Researcher: The target is a DNA-binding transcriptional regulator of the MarR family, from Propionibacteriales, and the binder is a minibinder of 64 residues.
Target sequence: MRGGDLKRLDVALLALRRFADAPASSGGSTLVHGSERVEVSTVLVVDAVARRGAGEECSISTVAEELRVAHSTASRLIDRAVRVGMVRRTRSSTDPRRTVLTLSTAGWQLQRDAIAFRTGRLQELLTDWTADEVTTFTQLLERFARSARPVNEKTS
Starting binder sequence: MSEKFKALSEYYKTYKPYYSKMDENFNEKAFDEVYEEGKKAYENGTFDEKVMNKLFSKMYKLLQ

In silico complex, binder last:
């Protein structure tokens, strides 16, 4: 293993943190959605609910894990998203004592706009890349990301 | 036209041409089928928030 490559990787990952955080790094940052301004933290919650709810029931703990924040922090962010009409609390179909999170119509519209914005930026950044380069980078990045987020699933 | 179905329709119209161009693995037929399921539910008067969330989740999964 080349020690110089680990240093370069470390520096690159720090730069990527700035890119990933730019639209969503603080609760004070907002995005325009239609005629309204929406907190970036609400966009993160909406995206987490859309992503994690697609396969299983989405709970507060699910959002906390996805956002890598404490449970109490996730709860407060979710409360904000509910207050502005993007997220709904509903009851689990299998256990009515359990609260699950879904998106409202407005929540799905917000998720659509956030995805389109992020993918447009990626397209601009990757303009000069070959299709093979994009495919390889994506596969390697996905493999790296799985290693950095241990998941206790039955299949690997 | 209901707000819920309009939202699904706008989502479909935004992402179909985008992913058809950007992702060779995009299952356009499956994406169209989800939209057609939504259109049928709307025409039958059964398109509610539960159906909306189901269909949005299916579309979201196809974009992953």
């Amino acid at each position: 293993m080349r020690g110089g490559d680990l240093k370069r990787l470390d520096v690159a990952l720090l730069a990527l943190r700035r890119f990933a955080d730019a639209p969503a790094s603080s609760g004070g940052s907002t995005l325009v959605h239609g005629s309204e301004r929406v907190e970036v933290s609400t966009v993160l919650v909406v995206d987490a609910v859309a992503r994690r709810g697609a396969g299983e029931e989405c709970s507060i703990s699910t959002v906390a894990e996805e956002l890598r924040v404490a449970h109490s922090t996730a709860s407060r962010l979710i409360d904000r998203a509910v207050r502005v009409g993007m997220v709904r609390r509903t009851r689990s179909s299998t256990d009515p004592r359990r609260t699950v999170l879904t998106l409202s119509t407005a929540g799905w519209q917000l998720q659509r706009d956030a995805i389109a914005f992020r993918t447009g930026r990626l397209q601009e950044l990757l303009t000069d890349w070959t299709a093979d380069e994009v495919t390889t980078f994506t596969q390697l990045l996905e493999r790296f990301a799985r290693s950095a987020r241990p998941v206790n699933e039955k299949t690997s | 036209m209901s707000e819920k179905f309009k939202a699904l329709s706008e989502y479909y119209k935004t992402y179909k041409p985008y992913y058809s161009k950007m992702d060779e693995n995009f299952n356009e037929k499956a994406f169209d089928e989800v939209y057609e399921e939504g259109k049928k539910a709307y025409e039958n008067g059964t398109f509610d928030e539960k159906v909306m969330n189901k269909l949005f989740s299916k579309m979201y999964k196809l974009l992953q």
All the structures and outcomes we discuss are computer predictions judged at the binding interface, not measurements.

Researcher: The first mutant is p.Glu10Gln/p.Tyr60Asp. Position 10 is in the binder's first helix and position 60 in its third. What do the old residues touch?

Modeller: Nothing we can name. The starting design has no pose the model is sure of, so neither Glu10 nor Tyr60 has a dependable contact. The double mutant is predicted to weaken binding, and the start stays the incumbent. Gln10 and Asp60 don't settle into a trustworthy pose either, so the contacts can't explain the drop.

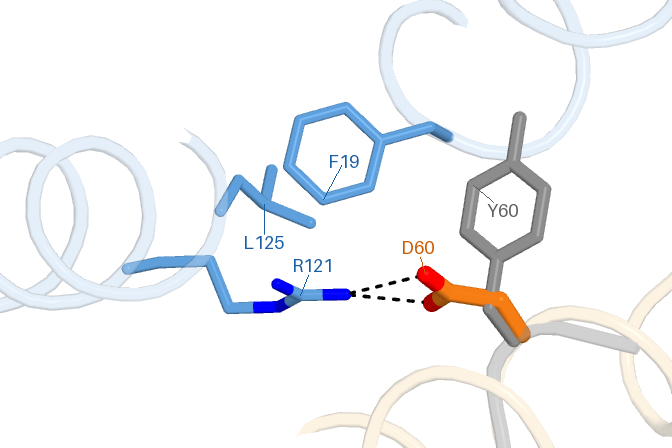
p.Tyr60Asp, with the old side chain gray, the new one orange and the target's Phe19, Arg121 and Leu125 blue; the old binder is laid onto the new pose. Only one of the repeated predictions is pictured each time, with dashes for its possible hydrogen bonds; some don't hold up in repeat predictions, and the text doesn't count them.

Researcher: Next, p.Ser57His/p.Tyr60Asn, both in the third helix and both made on the starting design.

Modeller: Ser57 and Tyr60 again start without reliable contacts. This time computed binding goes up, and the mutant becomes the incumbent, so His57 and Asn60 are carried forward. A confident pose now appears. The His57 side chain hydrogen-bonds to the backbone of the target's Ala50 and Arg52, and lies against Ala50, Arg52, Gly53, Ala54 and Trp108. The Asn60 side chain hydrogen-bonds to the backbone of Ala50. A likely reason is that polar side chains can satisfy exposed backbone groups on this stretch of the target, though the two mutations aren't separated.

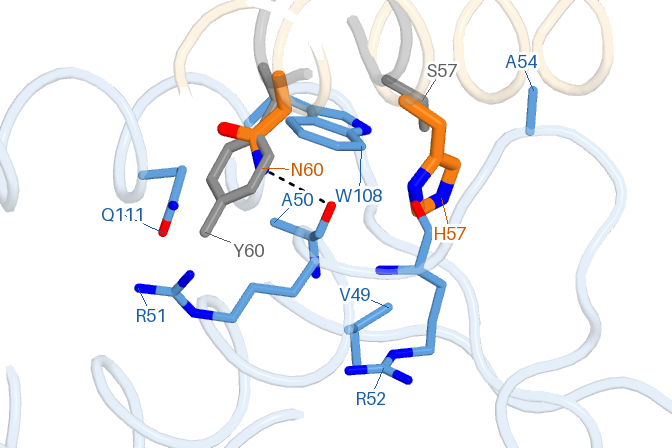
p.Ser57His/p.Tyr60Asn, drawn with the target's Val49, Ala50, Arg51, Arg52, Ala54, Trp108 and Gln111.

Researcher: On that incumbent, p.Tyr18Leu/p.Phe56Met. Tyr18 is in the first helix, Phe56 in the third. What are they doing beforehand?

Modeller: Tyr18 makes only a marginal contact with the target's Thr119, while Phe56 rests on its Trp108. With both replaced, predicted affinity is essentially unchanged, and the incumbent stays. Leu18 grazes Thr119 and Gln123, and Met56 still covers Trp108. That fits the flat result: one greasy side chain stands in for another over the tryptophan.

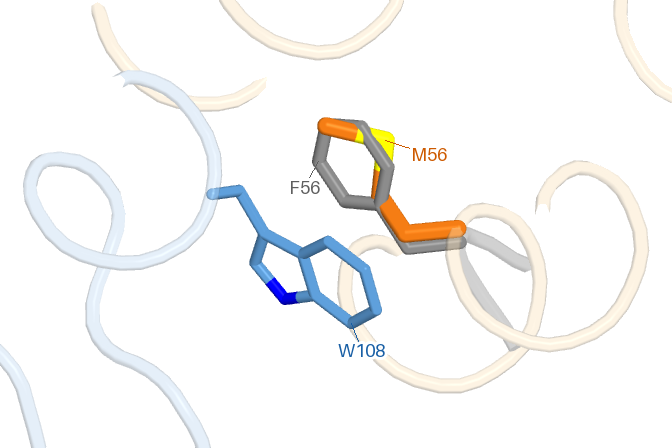
p.Phe56Met, drawn with the target's Trp108.

Researcher: Now p.His57Met/p.Lys58Arg. His57 has the two backbone hydrogen bonds you describe, and Lys58 sits against the target's Ala54. Does the mutant hold up?

Modeller: It is expected to reduce affinity, so His57 and Lys58 stay. The confident pose disappears, and with it every contact we could assign to Met57 or Arg58. Methionine's side chain is poorly suited to replacing histidine's hydrogen bonds, which probably matters here, but the pairing with p.Lys58Arg leaves the blame shared.

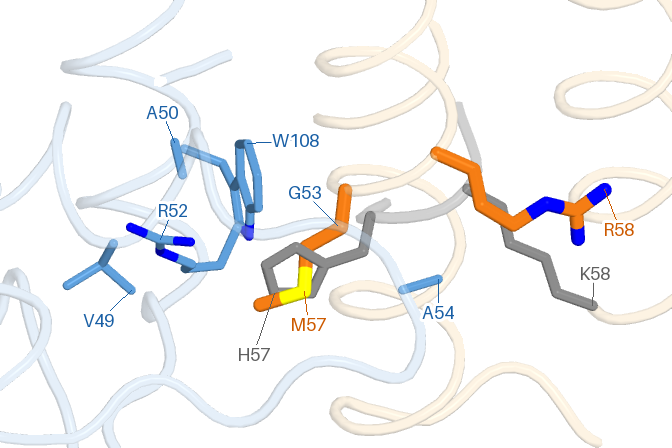
p.His57Met/p.Lys58Arg, drawn with the target's Val49, Ala50, Arg52, Gly53, Ala54 and Trp108.

Researcher: Position 56 comes up again in p.Lys54Arg/p.Phe56His. Lys54, also in the third helix, only just reaches the target's Ala54, and Phe56 is on Trp108.

Modeller: The mutant is predicted to strengthen binding and takes over as the incumbent, carrying Arg54 and His56 forward. The direct contacts hardly change: Arg54 still only just reaches Ala54, and His56 still lies on Trp108. What's new is nearby, where the binder's Tyr11 and Met52 now pack on Trp108 too. Histidine keeps an aromatic ring on the tryptophan while being more polar than phenylalanine, which may help, but Arg54 could also contribute.

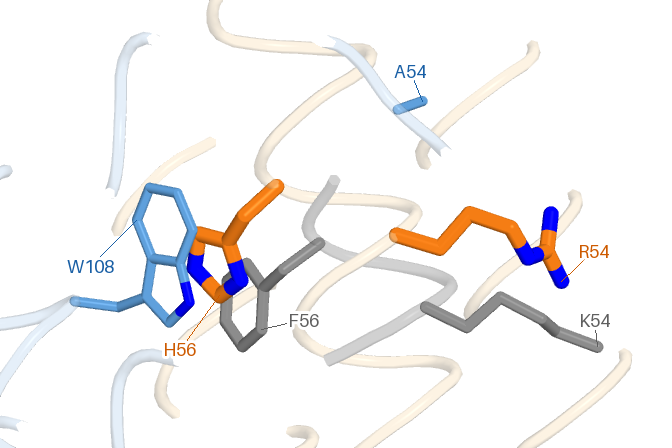
p.Lys54Arg/p.Phe56His, drawn with the target's Ala54 and Trp108.

Researcher: What about p.Tyr18Ile/p.Glu49Asp?

Modeller: In the incumbent, Tyr18 packs on the target's Thr119. Glu49, in the third helix, packs on Arg88 and forms a salt bridge with it. Computed binding goes down with the two mutations together, and the incumbent is kept. Asp49 retains the salt bridge but not the packing, and Ile18 has only a weak hold on Thr119. Elsewhere, Met52 comes off Trp108 and Asn60 loses its hydrogen bond to the backbone of Ala50. The smaller side chains may simply fill less space, but this mutant can't say which one is responsible.

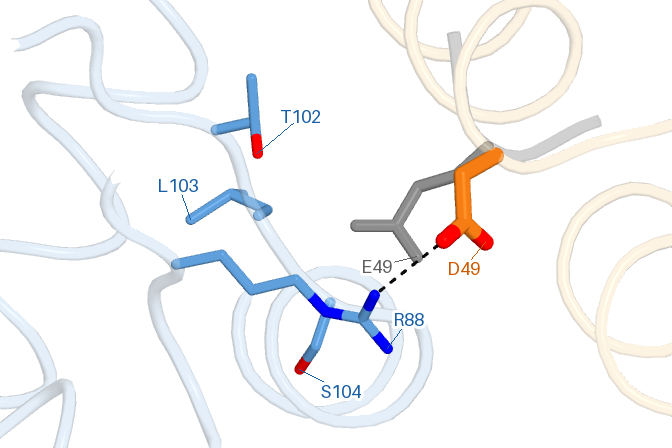
p.Glu49Asp, drawn with the target's Arg88, Thr102, Leu103 and Ser104.

Researcher: Then p.Tyr19Ser/p.His56Ser, two serines at once. Tyr19 is in the first helix. Does it touch the target?

Modeller: Not in any lasting way, whereas His56 covers Trp108. The model puts this mutant below the incumbent, with weaker expected binding, so both original residues remain. Neither serine has a contact to report, because the confident pose is gone. Serine is small and has no ring, so it is a poor cover for a tryptophan; that is the likelier source of trouble, though Ser19 isn't ruled out.

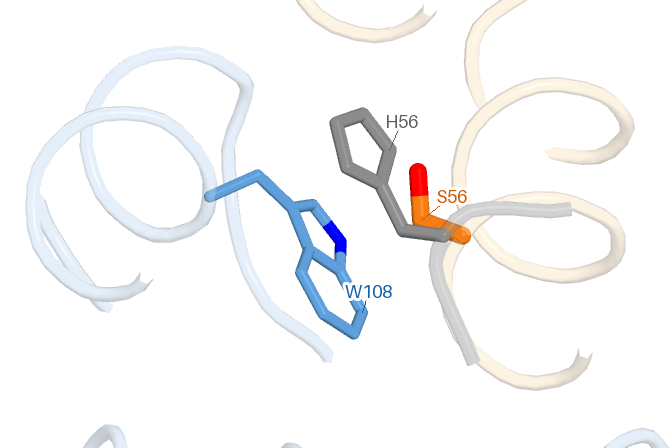
p.His56Ser, drawn with the target's Trp108.

Researcher: Two first-helix positions next: p.Glu3Val/p.Tyr11Arg. I see Glu3 just reaching the target's Thr105, and Tyr11 packed on Trp108, Gln111 and Arg112.

Modeller: Affinity is expected to fall, and the incumbent stands. The binder takes up a different pose, in which Val3 has no steady contact and Arg11 keeps Trp108 but loses Gln111 and Arg112. Bringing a positive charge near the target's Arg112 is a plausible cause, since like charges repel. The shifted pose and the second mutation keep that tentative.

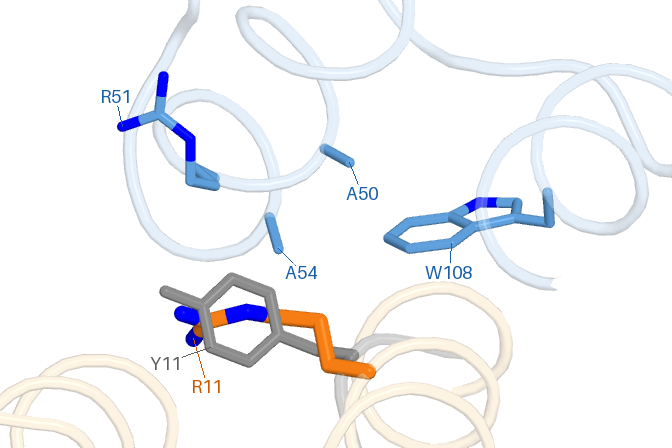
p.Tyr11Arg, drawn with the target's Ala50, Arg51, Ala54 and Trp108; the old binder is laid onto the new pose.

Researcher: Another arginine in the first helix, with p.Tyr15Arg/p.His56Ala. What does Tyr15 do before the change?

Modeller: Its side chain hydrogen-bonds to the backbone of the target's Arg112 and Ala116, and it packs on Arg112 and Ile115. His56 is still on Trp108. The mutant is predicted to weaken binding by a large margin, so neither mutation is kept. No confident pose survives, and Arg15 and Ala56 have no contacts we can rely on. Arginine puts charge where Tyr15 met a greasy isoleucine and another arginine, and alanine is too small to replace the ring over Trp108. Either could be costly, and the mutant doesn't divide the loss between them.

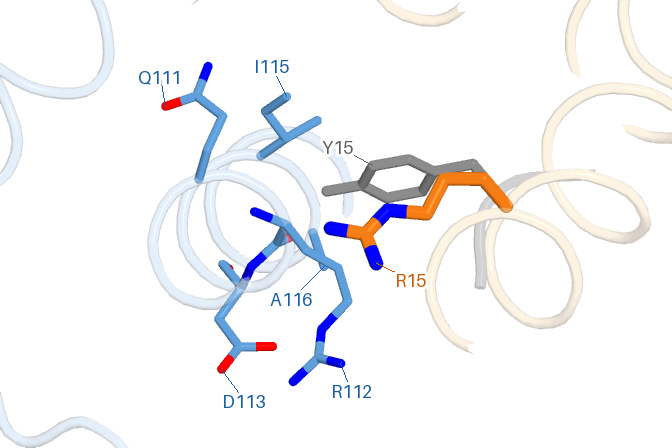
p.Tyr15Arg, drawn with the target's Gln111, Arg112, Asp113, Ile115 and Ala116; the mutant is laid onto the incumbent's pose.

Researcher: Here's a single mutation, p.Tyr18Ile, without the change at position 49. Tyr18 packs on Thr119, as before.

Modeller: On its own it is still expected to reduce affinity, and Tyr18 stays in the incumbent. Ile18 packs on the target's Ile115 instead of Thr119, and Met52 again loses Trp108. Isoleucine is smaller than tyrosine, so it probably can't span the same surface. This also makes Ile18 a likely contributor to the earlier drop with p.Glu49Asp.

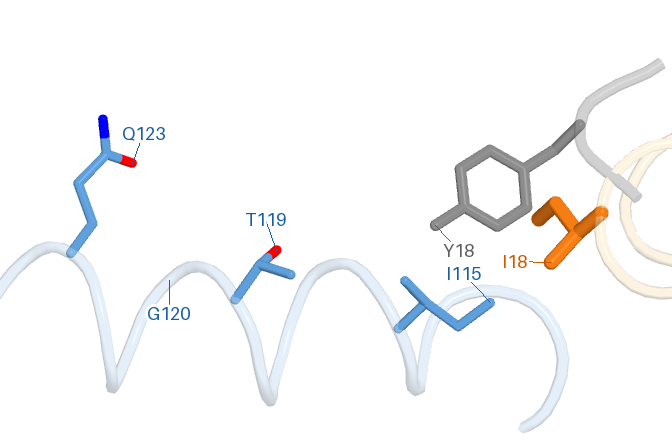
p.Tyr18Ile, drawn with the target's Ile115, Thr119, Gly120 and Gln123.

Researcher: Now p.Glu49Gly/p.Lys58Leu. Glu49 has its salt bridge and packing with Arg88, and Lys58 lightly touches Ala54.

Modeller: Computed binding goes down, and the incumbent is unchanged. The pose differs, and neither Gly49 nor Leu58 keeps a steady hold on the target. Glycine has no side chain with which to answer the positive charge of Arg88, which is a reasonable explanation, with the caveat that Lys58 changes too.

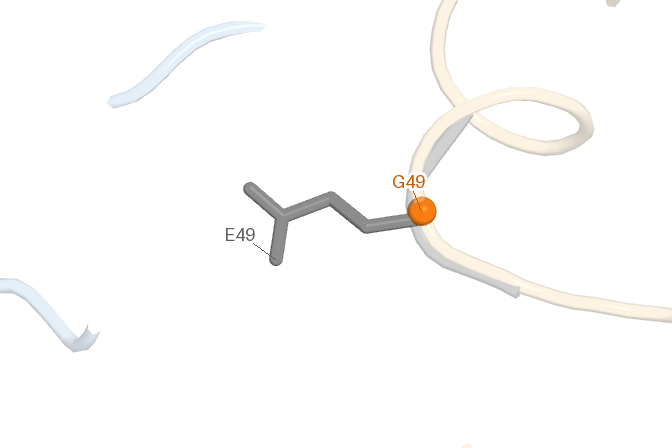
p.Glu49Gly, where no target residue lies close enough to be drawn; the old binder is laid onto the new pose.

Researcher: Next is p.Tyr15Leu/p.Glu49Asp. Tyr15 has its two backbone hydrogen bonds and its packing on Arg112 and Ile115; Glu49 has Arg88.

Modeller: The model expects a large gain in affinity, and the mutant becomes the incumbent with Leu15 and Asp49 carried forward. That comes despite losses: Leu15 gives up the hydrogen bonds and packs on Ile115 alone, Asp49 keeps only the salt bridge, and Met52 leaves Trp108. In return, three first-helix neighbours gain contacts: Tyr18 on Ala116, Tyr19 on Ile115 and Met22 on Thr119. A greasy leucine suits the isoleucine, and may let the helix sit better, but the share due to each mutation is unknown.

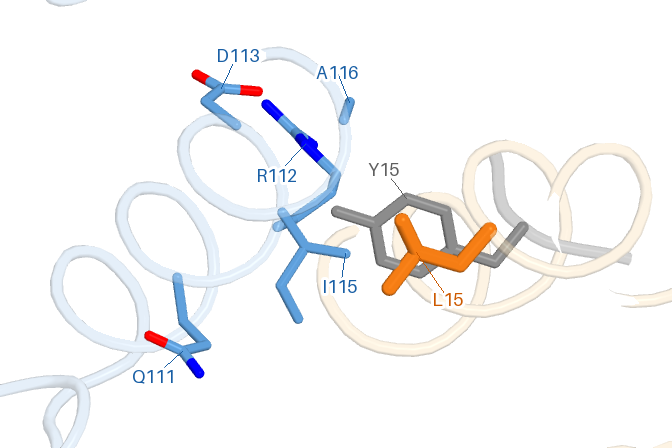
p.Tyr15Leu, drawn with the target's Gln111, Arg112, Asp113, Ile115 and Ala116.

Researcher: What if two acids go at once, in p.Glu10Asn/p.Asp49Ala? Glu10 now has a salt bridge to Arg112 and packs on it, while Asp49 has its salt bridge to Arg88.

Modeller: The predicted loss of affinity is large, so both acids stay in the incumbent. The confident pose collapses, leaving no assignable contacts for Asn10 or Ala49. Both replacements are uncharged and neither can form a salt bridge, which probably accounts for much of the loss, though not for how it splits.

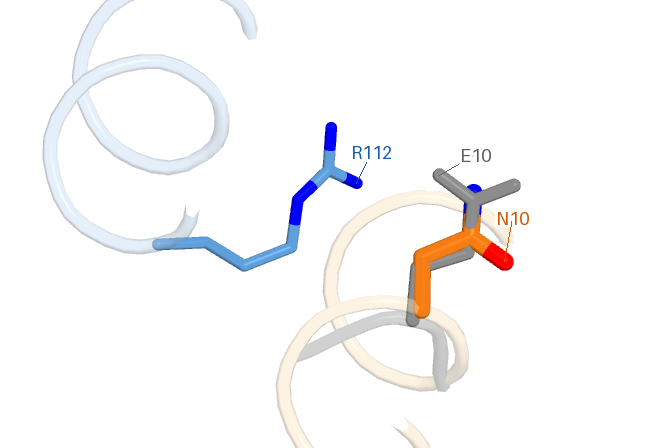
p.Glu10Asn, drawn with the target's Arg112; the mutant is laid onto the incumbent's pose.

Researcher: Back to position 11, alone this time: p.Tyr11Phe. Tyr11 packs on Trp108, Gln111 and Arg112.

Modeller: This mutation is predicted to strengthen binding, and Phe11 goes into the new incumbent. It packs on the same three residues. Meanwhile Asn60 gains packing on Trp108 and a hydrogen bond to Gln111. The hydroxyl that tyrosine loses seems not to be needed here, and the ring that remains is what covers the surface.

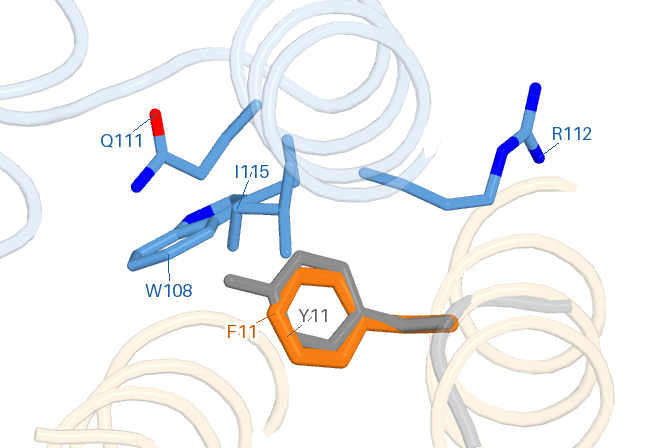
p.Tyr11Phe, drawn with the target's Trp108, Gln111, Arg112 and Ile115.

Researcher: Then p.His56Gln/p.His57Phe, replacing both histidines. His56 is on Trp108, and His57 still bonds to the backbone of Ala50 and Arg52 and packs along that stretch.

Modeller: Binding is computed to be far weaker, and both histidines remain. Gln56 and Phe57 end up without a confident pose. Phenylalanine keeps a ring but can't make histidine's side-chain hydrogen bonds, and glutamine is polar but has no ring. Each swap removes something useful, so the loss can't be pinned on one.

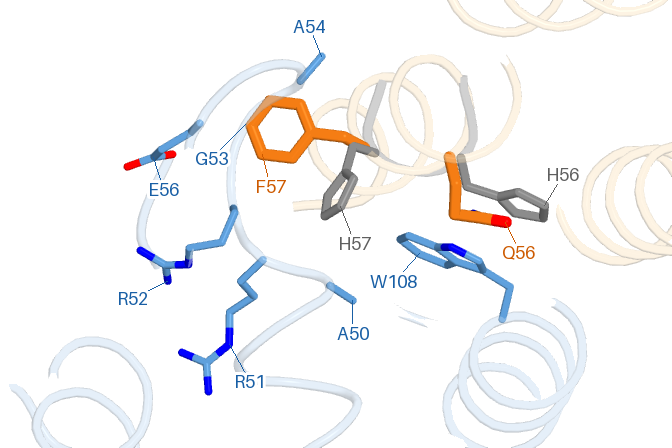
p.His56Gln/p.His57Phe, drawn with the target's Ala50, Arg51, Arg52, Gly53, Ala54, Glu56 and Trp108; the mutant is laid onto the incumbent's pose.

Researcher: And p.Asn60Tyr, which restores the starting design's residue. Asn60 hydrogen-bonds to the backbone of Ala50 and to Gln111, and packs on Ala50 and Trp108.

Modeller: It is expected to reduce affinity, and Asn60 stays. Yet Tyr60 isn't idle: it hydrogen-bonds to the target's Asp47 and Gln111 and packs on Ala50, Arg51 and Ile115, while Phe11 also gains Ile115. What goes missing is the backbone bond to Ala50 and the packing on Trp108. Those losses may outweigh the gains, but the contacts alone don't settle it.

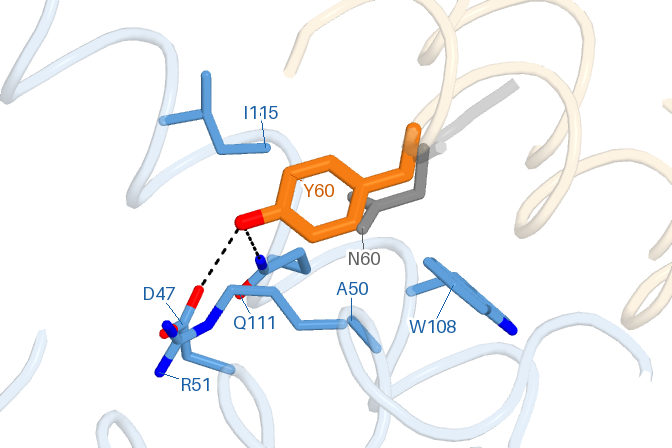
p.Asn60Tyr, drawn with the target's Asp47, Ala50, Arg51, Trp108, Gln111 and Ile115.

Researcher: So which design is the overall best?

Modeller: The incumbent with Phe11, which combines p.Tyr11Phe/p.Tyr15Leu/p.Glu49Asp/p.Lys54Arg/p.Phe56His/p.Ser57His/p.Tyr60Asn. Its predicted binding is far stronger than the start's, and its pose is confident.
Final binder sequence: MSEKFKALSEFYKTLKPYYSKMDENFNEKAFDEVYEEGKKAYENGTFDDKVMNRLHHKMNKLLQ

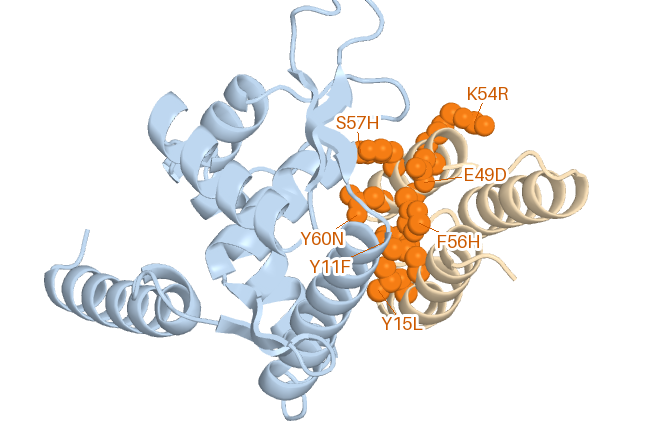
The whole final complex, with the target pale blue, the binder pale orange and the side chains that differ from the start shown as orange spheres.

Researcher: What does this target want from a binder?

Modeller: The predictions favor two helices working together. On the third, position 57 wants a side chain that can hydrogen-bond to the backbone of the target's Ala50 and Arg52; histidine does this, and mutants with methionine or phenylalanine there fare worse. Asparagine suits position 60 better than tyrosine. Position 56 needs cover for Trp108: histidine serves well, phenylalanine and methionine look interchangeable in an earlier incumbent, and the mutants with serine, alanine or glutamine all lose, always alongside another change.

On the first helix, position 11 favors a plain aromatic ring, and position 15 a greasy leucine facing Ile115. Arginine at either is best avoided, with Arg112 close by. Position 18 favors tyrosine over isoleucine, while leucine remains an open question.

Acids belong at positions 10 and 49, opposite Arg112 and Arg88. Aspartate is enough at 49, and removing the charge there goes badly in both mutants that try it, though each carries a second mutation.